Client: The target is a type II toxin-antitoxin system RelE/ParE family toxin from Labrys: MRYSKLAKEDLLKIWRDISAHDEVAADRILDLIRDRCDLLRDQPRLGAQRPEIGEGARVLIVEKWLAFYREIAGGVQIVRVVDGRRDLKQIEWSH

The starting design is an 82-residue minibinder: GNPNASPEEIKKELVKKAKEVLKLNGYDPKDYPFALLFTDDGYYILFAIKPPKYIEIKFLKKDPSKIVEVKDPDGKELKFKN

Modelled complex:
Amino acid sequence: MRYSKLAKEDLLKIWRDISAHDEVAADRILDLIRDRCDLLRDQPRLGAQRPEIGEGARVLIVEKWLAFYREIAGGVQIVRVVDGRRDLKQIEWSH
Amino acid sequence: GNPNASPEEIKKELVKKAKEVLKLNGYDPKDYPFALLFTDDGYYILFAIKPPKYIEIKFLKKDPSKIVEVKDPDGKELKFKN
């Protein structure tokens, strides 16, 4: 399991936005997202295909967030983690 | 480390050592909130966050007293002691 640089930055932004009000809740959200993404180790095709987002792109829904990922040699790479209400056409998918 | 420790307990212990790392590199630990991102590939990865930058501190999961790597967003290695 690997997280791209952009996915790490997405998660840190999510953490910062929540932690301004409740650090414990911010930590719990990161734990939840990580725990759900960990399912992809054994079930890499669990998420729905999203080829319009990028080649090989799949999405896993975690509450209000979308974890976009792809299969790579040796597992999966989490590419982005975004608010599901965002305009997905504006999201950069390369790294 | 306690193998049954909660994520909160793990973060608390890692933060103690991360503050020492920040001081060693000339940073004030009071300026940095910390986030524990994930426990993958045999490591804990802790972020010390001062926007727009962060410091990534990688600990050995089997022995969290052991730091393996400390780097900035550009991949530059920072000082640490075990």
């Amino acid at each position: 399991m690997r997280y791209s640089k952009l996915a790490k930055e997405d998660l840190l932004k999510i953490w910062r936005d929540i932690s301004a009000h409740d650090e414990v809740a911010a930590d719990r959200i990161l734990d939840l997202i990580r725990d759900r993404c960990d399912l992809l180790r054994d079930q890499p095709r669990l998420g729905a295909q999203r080829p319009e987002i990028g080649e090989g792109a799949r999405v896993l829904i975690v509450e209000k967030w979308l974890a976009f990922y792809r299969e790579i040699a040796g597992g999966v790479q989490i590419v982005r983690v975004v608010d599901g209400r965002r305009d997905l056409k504006q999201i950069e998918w390369s790294h | 480390g306690n193998p049954n420790a909660s994520p909160e307990e793990i973060k608390k212990e890692l933060v103690k050592k991360a503050k020492e790392v920040l001081k060693l590199n000339g940073y004030d630990p009071k300026d940095y909130p910390f986030a524990l991102l994930f426990t993958d590939d045999g490591y804990y990865i802790l972020f010390a966050i001062k926007p727009p930058k962060y410091i990534e501190i990688k600990f050995l999961k089997k022995d969290p007293s052991k730091i393996v790597e400390v780097k900035d967003p550009d991949g530059k290695e920072l000082k640490f002691k075990n």

Where do they meet?

Consultant: Mostly on the target's helices, where nonpolar Leu11, Leu12 and Trp15 lie among charged residues. Binder Pro33, Ala35, Leu37, Phe47, Ile49 and Tyr54 cover that patch. Salt bridges join binder Lys11 to target Glu23 and Asp27, binder Asp40 to target Arg41, and binder Glu56 to target Lys8. All structures and binding changes here are computed, not measured, and reflect how a prediction model rates each variant's interface.

Client: With the starting design as the template, what about leucine 37 to isoleucine and glutamate 56 to leucine?

Consultant: Computed binding goes down sharply, and no reliable pose emerges. In the template, strand residue Leu37 rests on target Leu11, while Glu56 pairs with target Lys8. Isoleucine branches closer to the backbone and leucine cannot form a salt bridge, so either could be responsible.

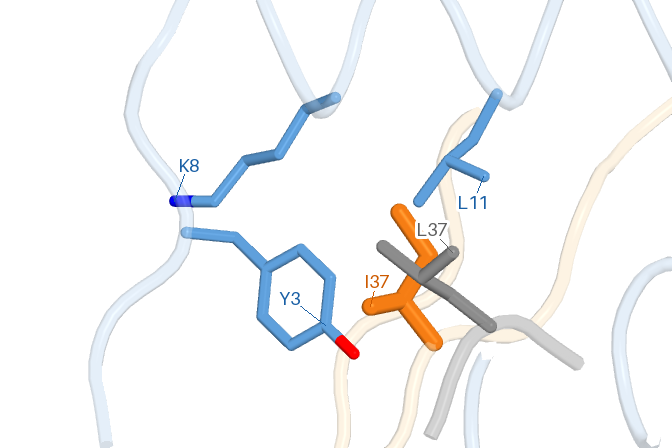
Leucine 37 to isoleucine near target Tyr3, Lys8 and Leu11, with the old side chain gray, the new one orange and target residues blue. In every panel, a dashed line is a polar contact in that particular model; only those that persist from model to model count as bonds in the text.

Client: Threonine 39 to isoleucine, with aspartate 40 to glutamate?

Consultant: Computed binding goes up, and this candidate becomes the template. In this loop, Thr39 has no consistent contact, whereas Ile39 packs against target Tyr3 and Lys8. Glu40 gives up the aspartate's contacts with target Met1 and Arg41, but binder Asp41 takes over the salt bridge. Binder Leu37 also reaches target Leu12 and Leu30. Added nonpolar packing plausibly helps, though the substitutions share the credit.

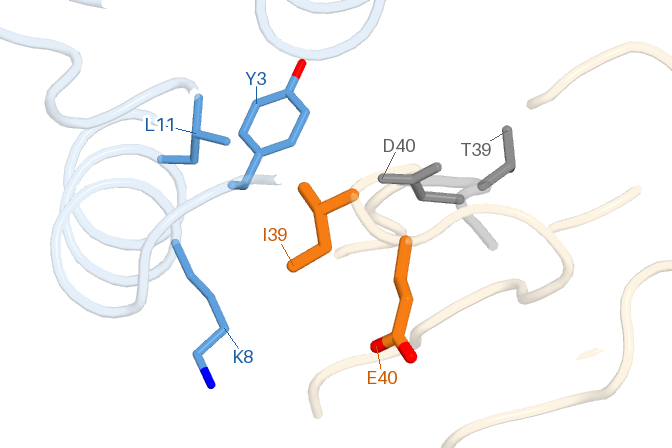
Threonine 39 to isoleucine and aspartate 40 to glutamate, overlaid near target Tyr3, Lys8 and Leu11.

Client: Aspartate 41 to asparagine, plus tyrosine 54 to phenylalanine?

Consultant: The pair is predicted to be strongly deleterious, leaving the binder without a dependable placement. Asparagine removes the charge that pairs with target Arg41, and phenylalanine removes the hydroxyl from a strand residue lying against target Leu12. Their effects cannot be separated here.

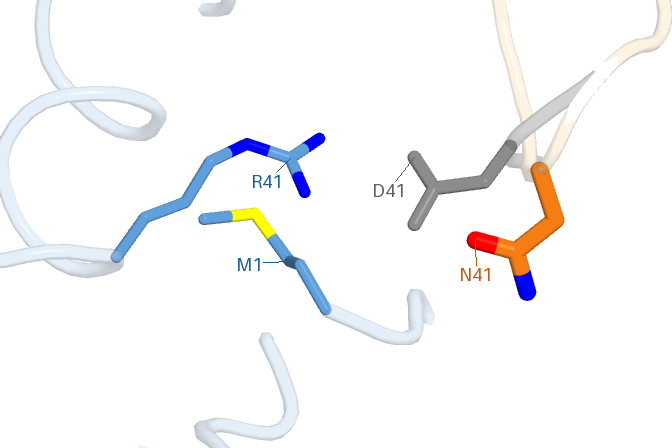
Aspartate 41 to asparagine, overlaid near target Met1 and Arg41.

Client: How about glutamate 8 to alanine and proline 51 to aspartate?

Consultant: This is predicted to be beneficial, so both enter the template. Binder position 8, in the first helix, has no lasting contact either way. Loop residue Pro51 only grazes target Arg16, but Asp51 forms a salt bridge with it, the likeliest source of the gain. Binder Asp41 also adds a hydrogen bond to the backbone of target Met1.

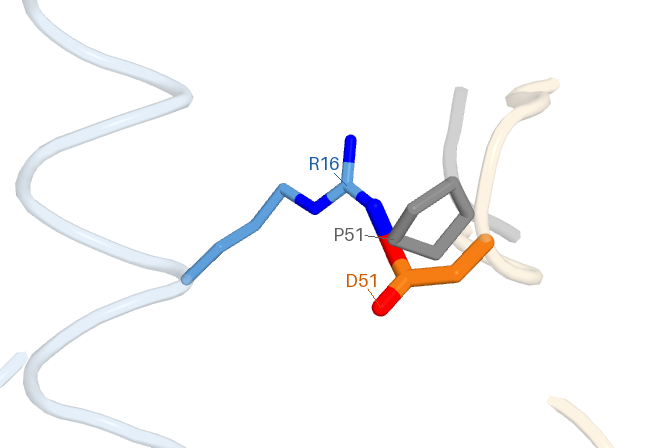
Proline 51 to aspartate beside target Arg16.

Client: Phenylalanine 38 to leucine?

Consultant: It is predicted to be neutral, and the template stays. Loop residue Phe38 lies against target Arg34, while Leu38 meets target Tyr3, Lys8 and Leu11 in a shifted pose. Binder Leu36 gains packing on target Leu11 and Leu12, but binder Lys11 loses its bridge to target Glu23. The gains and losses seem to cancel.

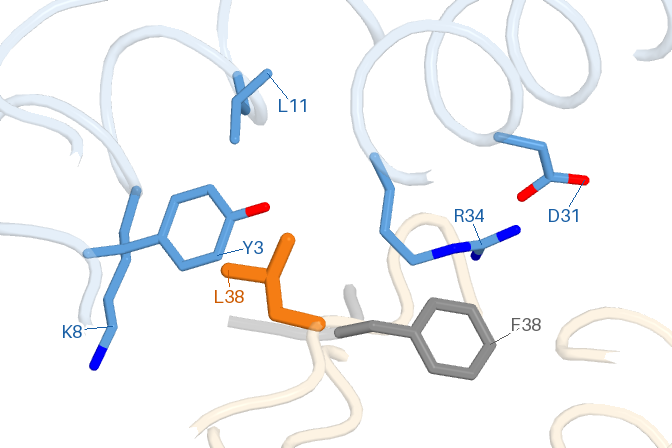
Phenylalanine 38 to leucine among target Tyr3, Lys8, Leu11, Asp31 and Arg34.

Client: Lysine 11 to arginine, together with leucine 36 to phenylalanine?

Consultant: Computed binding goes down steeply. On the binder's first helix, Arg11 trades the lysine's partners, target Glu23 and Asp27, for Asp31, and sits near the like charge of target Arg34. Phe36 packs on target Leu11 and Leu30, where Leu36 only brushes Leu30, but the pose moves and binder Leu37 loses target Leu11 and Leu12. The bulkier pair may displace a better fit.

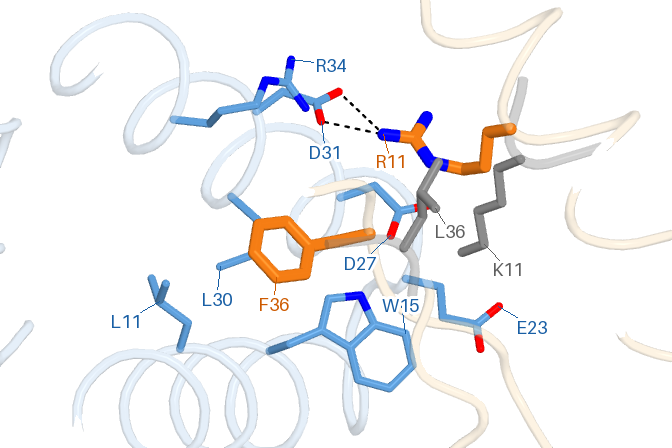
Lysine 11 to arginine and leucine 36 to phenylalanine, with target Leu11, Glu23, Asp27, Leu30, Asp31 and Arg34.

Client: Lysine 11 to asparagine and aspartate 51 to glutamate?

Consultant: A large drop in computed binding follows, with no trustworthy pose. Short, neutral asparagine cannot replace the lysine's bridges to target Glu23 and Asp27. Glutamate keeps the charge that suits target Arg16, so I suspect position 11 more.

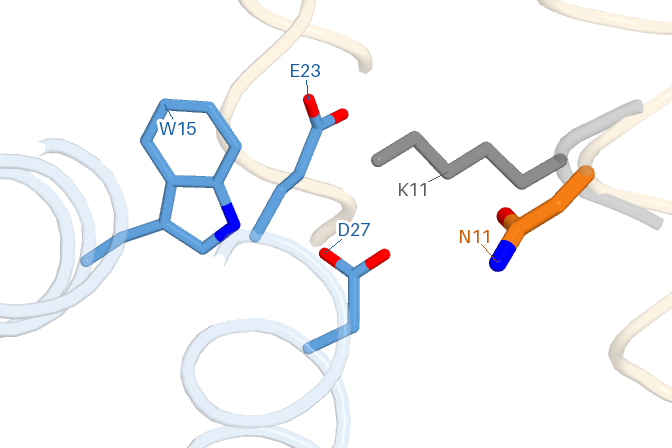
Lysine 11 to asparagine, overlaid near target Trp15, Glu23 and Asp27.

Client: What does aspartate 41 to asparagine do alone?

Consultant: Computed binding goes down. Asp41 bridges to target Arg41 and hydrogen-bonds to the backbone of target Met1, whereas Asn41 merely grazes Met1. The two side chains are nearly the same size, which suggests the negative charge matters.

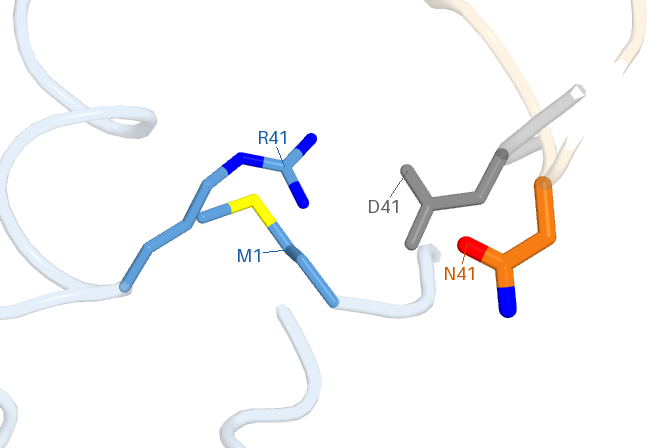
Aspartate 41 to asparagine beside target Met1 and Arg41.

Client: Aspartate 41 to proline, with phenylalanine 47 to tyrosine?

Consultant: These are predicted to be highly deleterious. Pro41 rests on target Met1 but makes neither of the aspartate's polar bonds. On the second strand, Tyr47 keeps the phenylalanine's contact with target Leu12 but loses target Lys8, and binder Leu37 leaves target Leu11. The missing charge probably contributes, and the added hydroxyl may too.

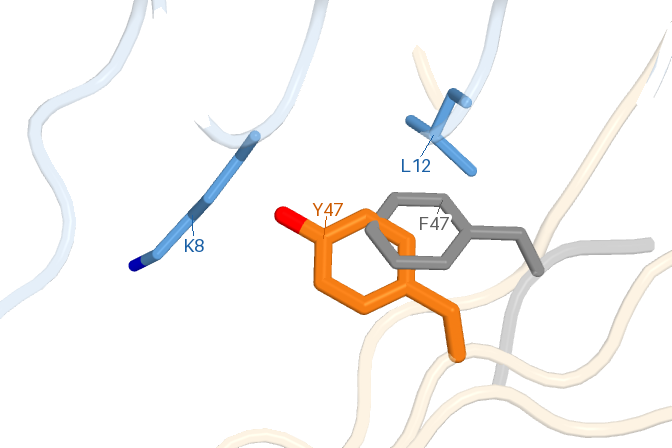
Phenylalanine 47 to tyrosine near target Lys8 and Leu12.

Client: Lysine 11 to tyrosine and aspartate 41 to tryptophan?

Consultant: Computed binding goes far down, and the complex has no convincing arrangement. Uncharged rings replace the binder's partners for target Glu23, Asp27 and Arg41, presumably removing two electrostatic anchors at once.

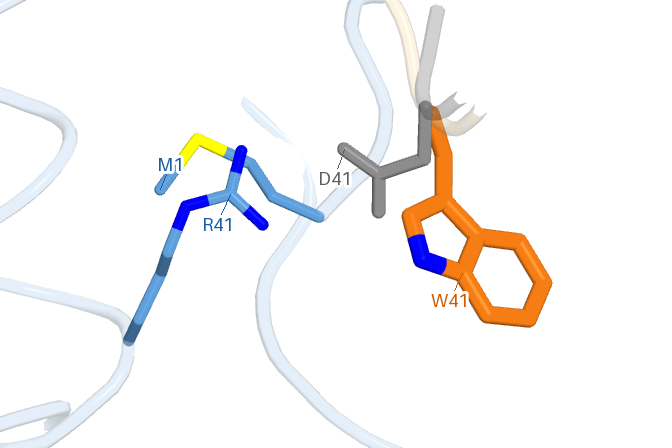
Aspartate 41 to tryptophan, overlaid near target Met1 and Arg41.

Client: Phenylalanine 34 to tryptophan, plus phenylalanine 47 to leucine?

Consultant: The combination is predicted to be deleterious. On the first strand, Trp34 packs against target Trp15 and Glu23, which Phe34 hardly reaches. But the smaller Leu47 lets go of target Lys8 and Leu12, the pose shifts, and binder Lys11 loses its bridge to target Glu23. The larger ring apparently does not compensate.

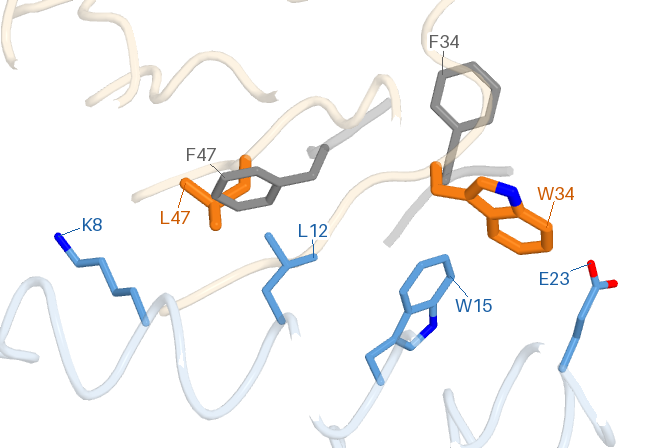
Phenylalanine 34 to tryptophan and phenylalanine 47 to leucine, with target Lys8, Leu12, Trp15 and Glu23.

Client: Lysine 11 to phenylalanine by itself?

Consultant: That is predicted to be severely deleterious, with no credible pose. A nonpolar ring offers no countercharge to target Glu23 and Asp27. As the only substitution, it gives the clearest evidence that this position suits lysine.

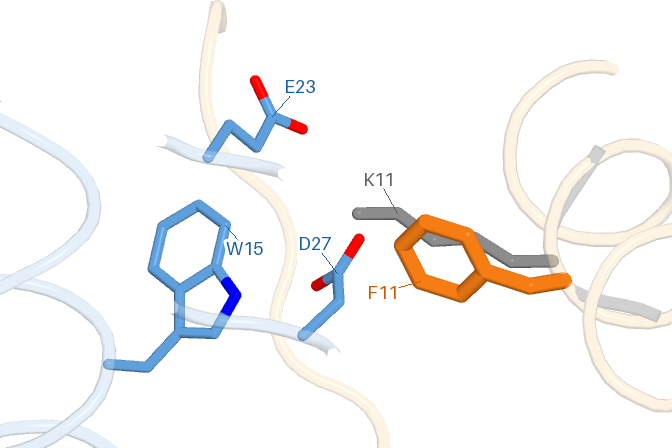
Lysine 11 to phenylalanine, overlaid near target Trp15, Glu23 and Asp27.

Client: Isoleucine 39 to aspartate and tyrosine 54 to leucine?

Consultant: Computed binding goes down a long way. Asp39 makes a backbone hydrogen bond to target Arg41 but abandons the isoleucine's packing on target Tyr3 and Lys8. Leu54 still touches target Leu12, as the tyrosine does, while binder Leu37 loses target Leu12 and Leu30. Thinner nonpolar coverage is a plausible cause.

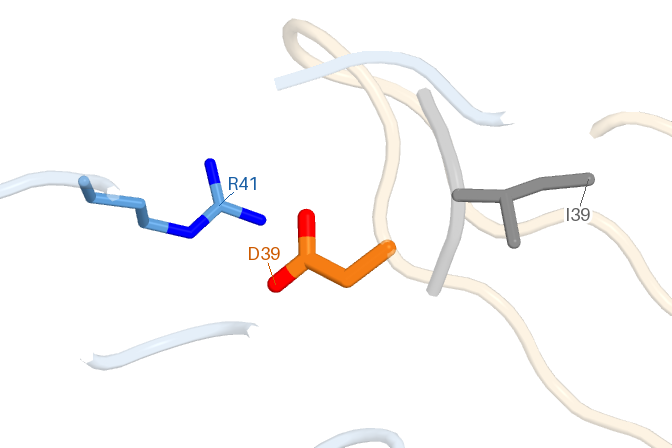
Isoleucine 39 to aspartate, overlaid near target Arg41.

Client: Lysine 11 to alanine, with phenylalanine 38 to glycine?

Consultant: The prediction is strongly deleterious, and the binder finds no clear position. Alanine forfeits the bridges to target Glu23 and Asp27. Glycine removes the ring against target Arg34 and may also loosen the loop.

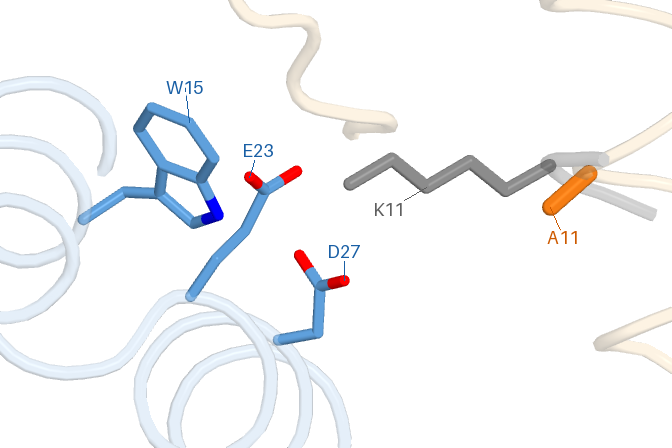
Lysine 11 to alanine, overlaid near target Trp15, Glu23 and Asp27.

Client: Phenylalanine 38 to alanine and isoleucine 39 to aspartate?

Consultant: Computed binding goes down. Ala38 touches target Tyr3 instead of Arg34. Asp39 leaves target Tyr3 and Lys8 for Arg34 and a salt bridge with target Arg41, but comes close to the like charge of target Asp38. Even with a new bridge from binder Glu40 to target Lys8, charge pairs seem a poor exchange for this loop's packing.

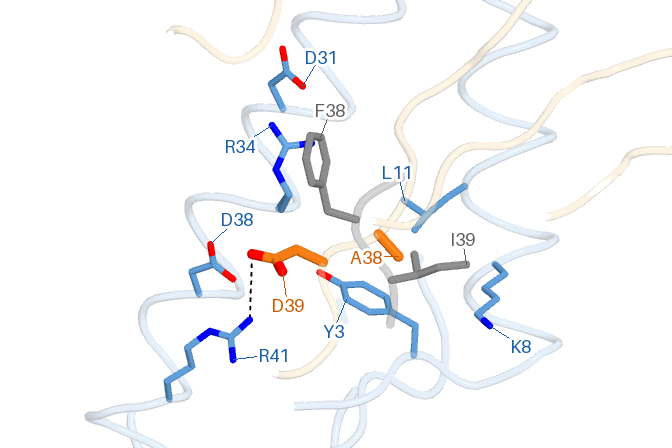
Phenylalanine 38 to alanine and isoleucine 39 to aspartate, with target Tyr3, Lys8, Arg34, Asp38 and Arg41.

Client: Leucine 37 to proline, plus isoleucine 39 to valine?

Consultant: This candidate is predicted to be neutral, so it is not carried forward. Pro37 gives up target Leu11, Leu12 and Leu30, and Val39 keeps only glancing contacts. However, the pose shifts, and binder Leu36 packs on target Asp27 and Leu30 and makes a backbone hydrogen bond to Asp27. That alternative fit may offset the losses.

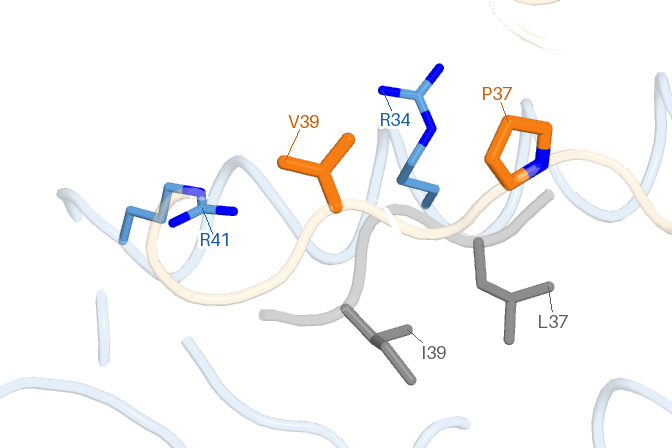
Leucine 37 to proline and isoleucine 39 to valine, overlaid near target Arg34 and Arg41.

Client: Phenylalanine 34 to isoleucine and phenylalanine 47 to leucine?

Consultant: Computed binding goes down heavily. Ile34 loses the ring's light touch on target Trp15 and Glu23, and Leu47 retains target Lys8 but not Leu12. The binder shifts, breaking the bridge from its Lys11 to target Glu23. Both candidates with Leu47 lose ground, hinting that the ring matters, though neither isolates it.

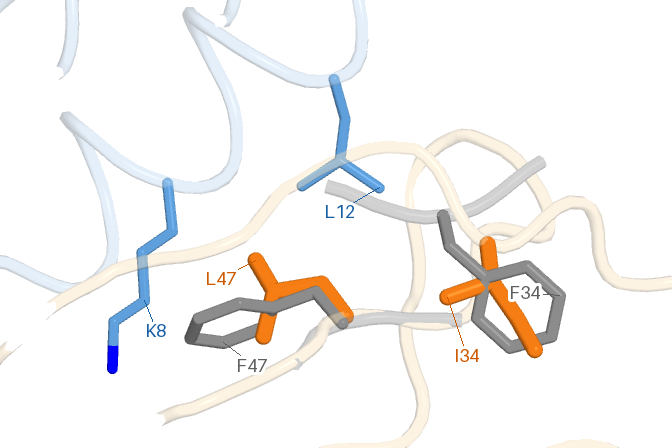
Phenylalanine 34 to isoleucine and phenylalanine 47 to leucine, overlaid near target Lys8 and Leu12.

Client: Isoleucine 45 to tyrosine?

Consultant: The substitution is predicted to be beneficial and joins the template. Neither side chain at this second-strand position steadily touches the target, so the effect looks indirect. Binder Ile39 gains a backbone-to-backbone hydrogen bond with target Tyr3, binder Asp41 packs on target Met1, and binder Tyr54 on target Glu9. The contacts do not reveal how tyrosine brings this about.

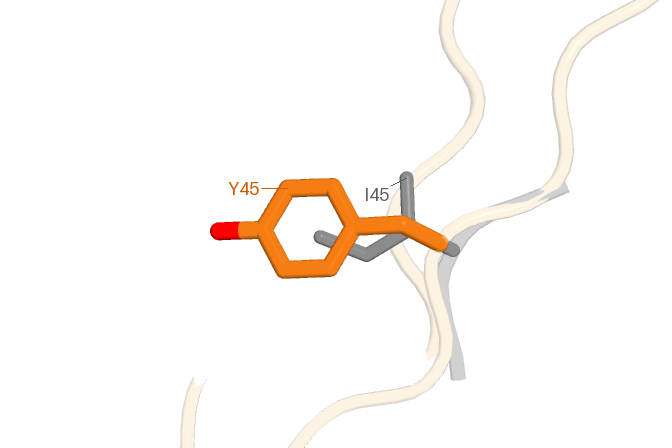
Isoleucine 45 to tyrosine, with no target residue near enough to draw.

Client: Leucine 37 to alanine and aspartate 51 to glutamate?

Consultant: A steep fall in computed binding results. Glu51 keeps the bridge to target Arg16, but Ala37 scarcely reaches target Leu11, Leu12 and Leu30. Binder Phe38 moves off target Arg34, and binder Ile39 loses target Tyr3. Shrinking position 37 with no comparable replacement fit looks the likelier cause.

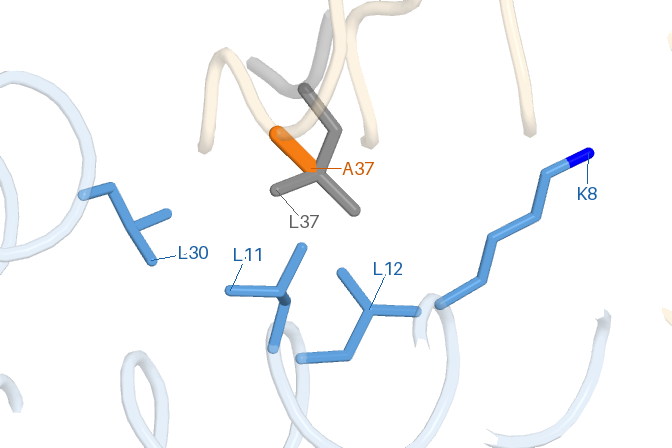
Leucine 37 to alanine near target Lys8, Leu11, Leu12 and Leu30.

Client: Which design comes out best overall?

Consultant: The template carrying Ala8, Ile39, Glu40, Tyr45 and Asp51. Its computed binding is far above the start's, and its interface is confidently predicted: GNPNASPAEIKKELVKKAKEVLKLNGYDPKDYPFALLFIEDGYYYLFAIKDPKYIEIKFLKKDPSKIVEVKDPDGKELKFKN

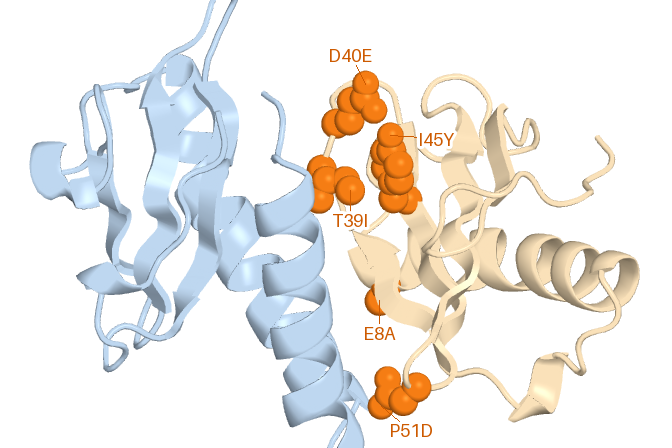
The final complex, with the target pale blue, the binder pale orange and side chains that differ from the start as orange spheres.

Client: So what does this target want from a binder?

Consultant: The predictions favor a well-covered nonpolar center. Binder Leu37, Phe47 and Tyr54 lie over the target's leucines, Pro33, Ala35 and Ile49 meet target Trp15, and Ile39 sits against target Tyr3 and Lys8. Around that center, they favor matched charges: binder Lys11 for target Glu23 and Asp27, Asp41 for target Arg41, Asp51 for target Arg16, and Glu56 for target Lys8. Tyrosine is also favored at binder position 45, apparently indirectly.

They most clearly disfavor replacing binder Lys11 or neutralizing Asp41. Paired substitutions also argue against a charge at 39, alanine at 37 and changing Phe47. Leucine at 38, or proline at 37 with valine at 39, is tolerated in a shifted pose but brings no predicted gain.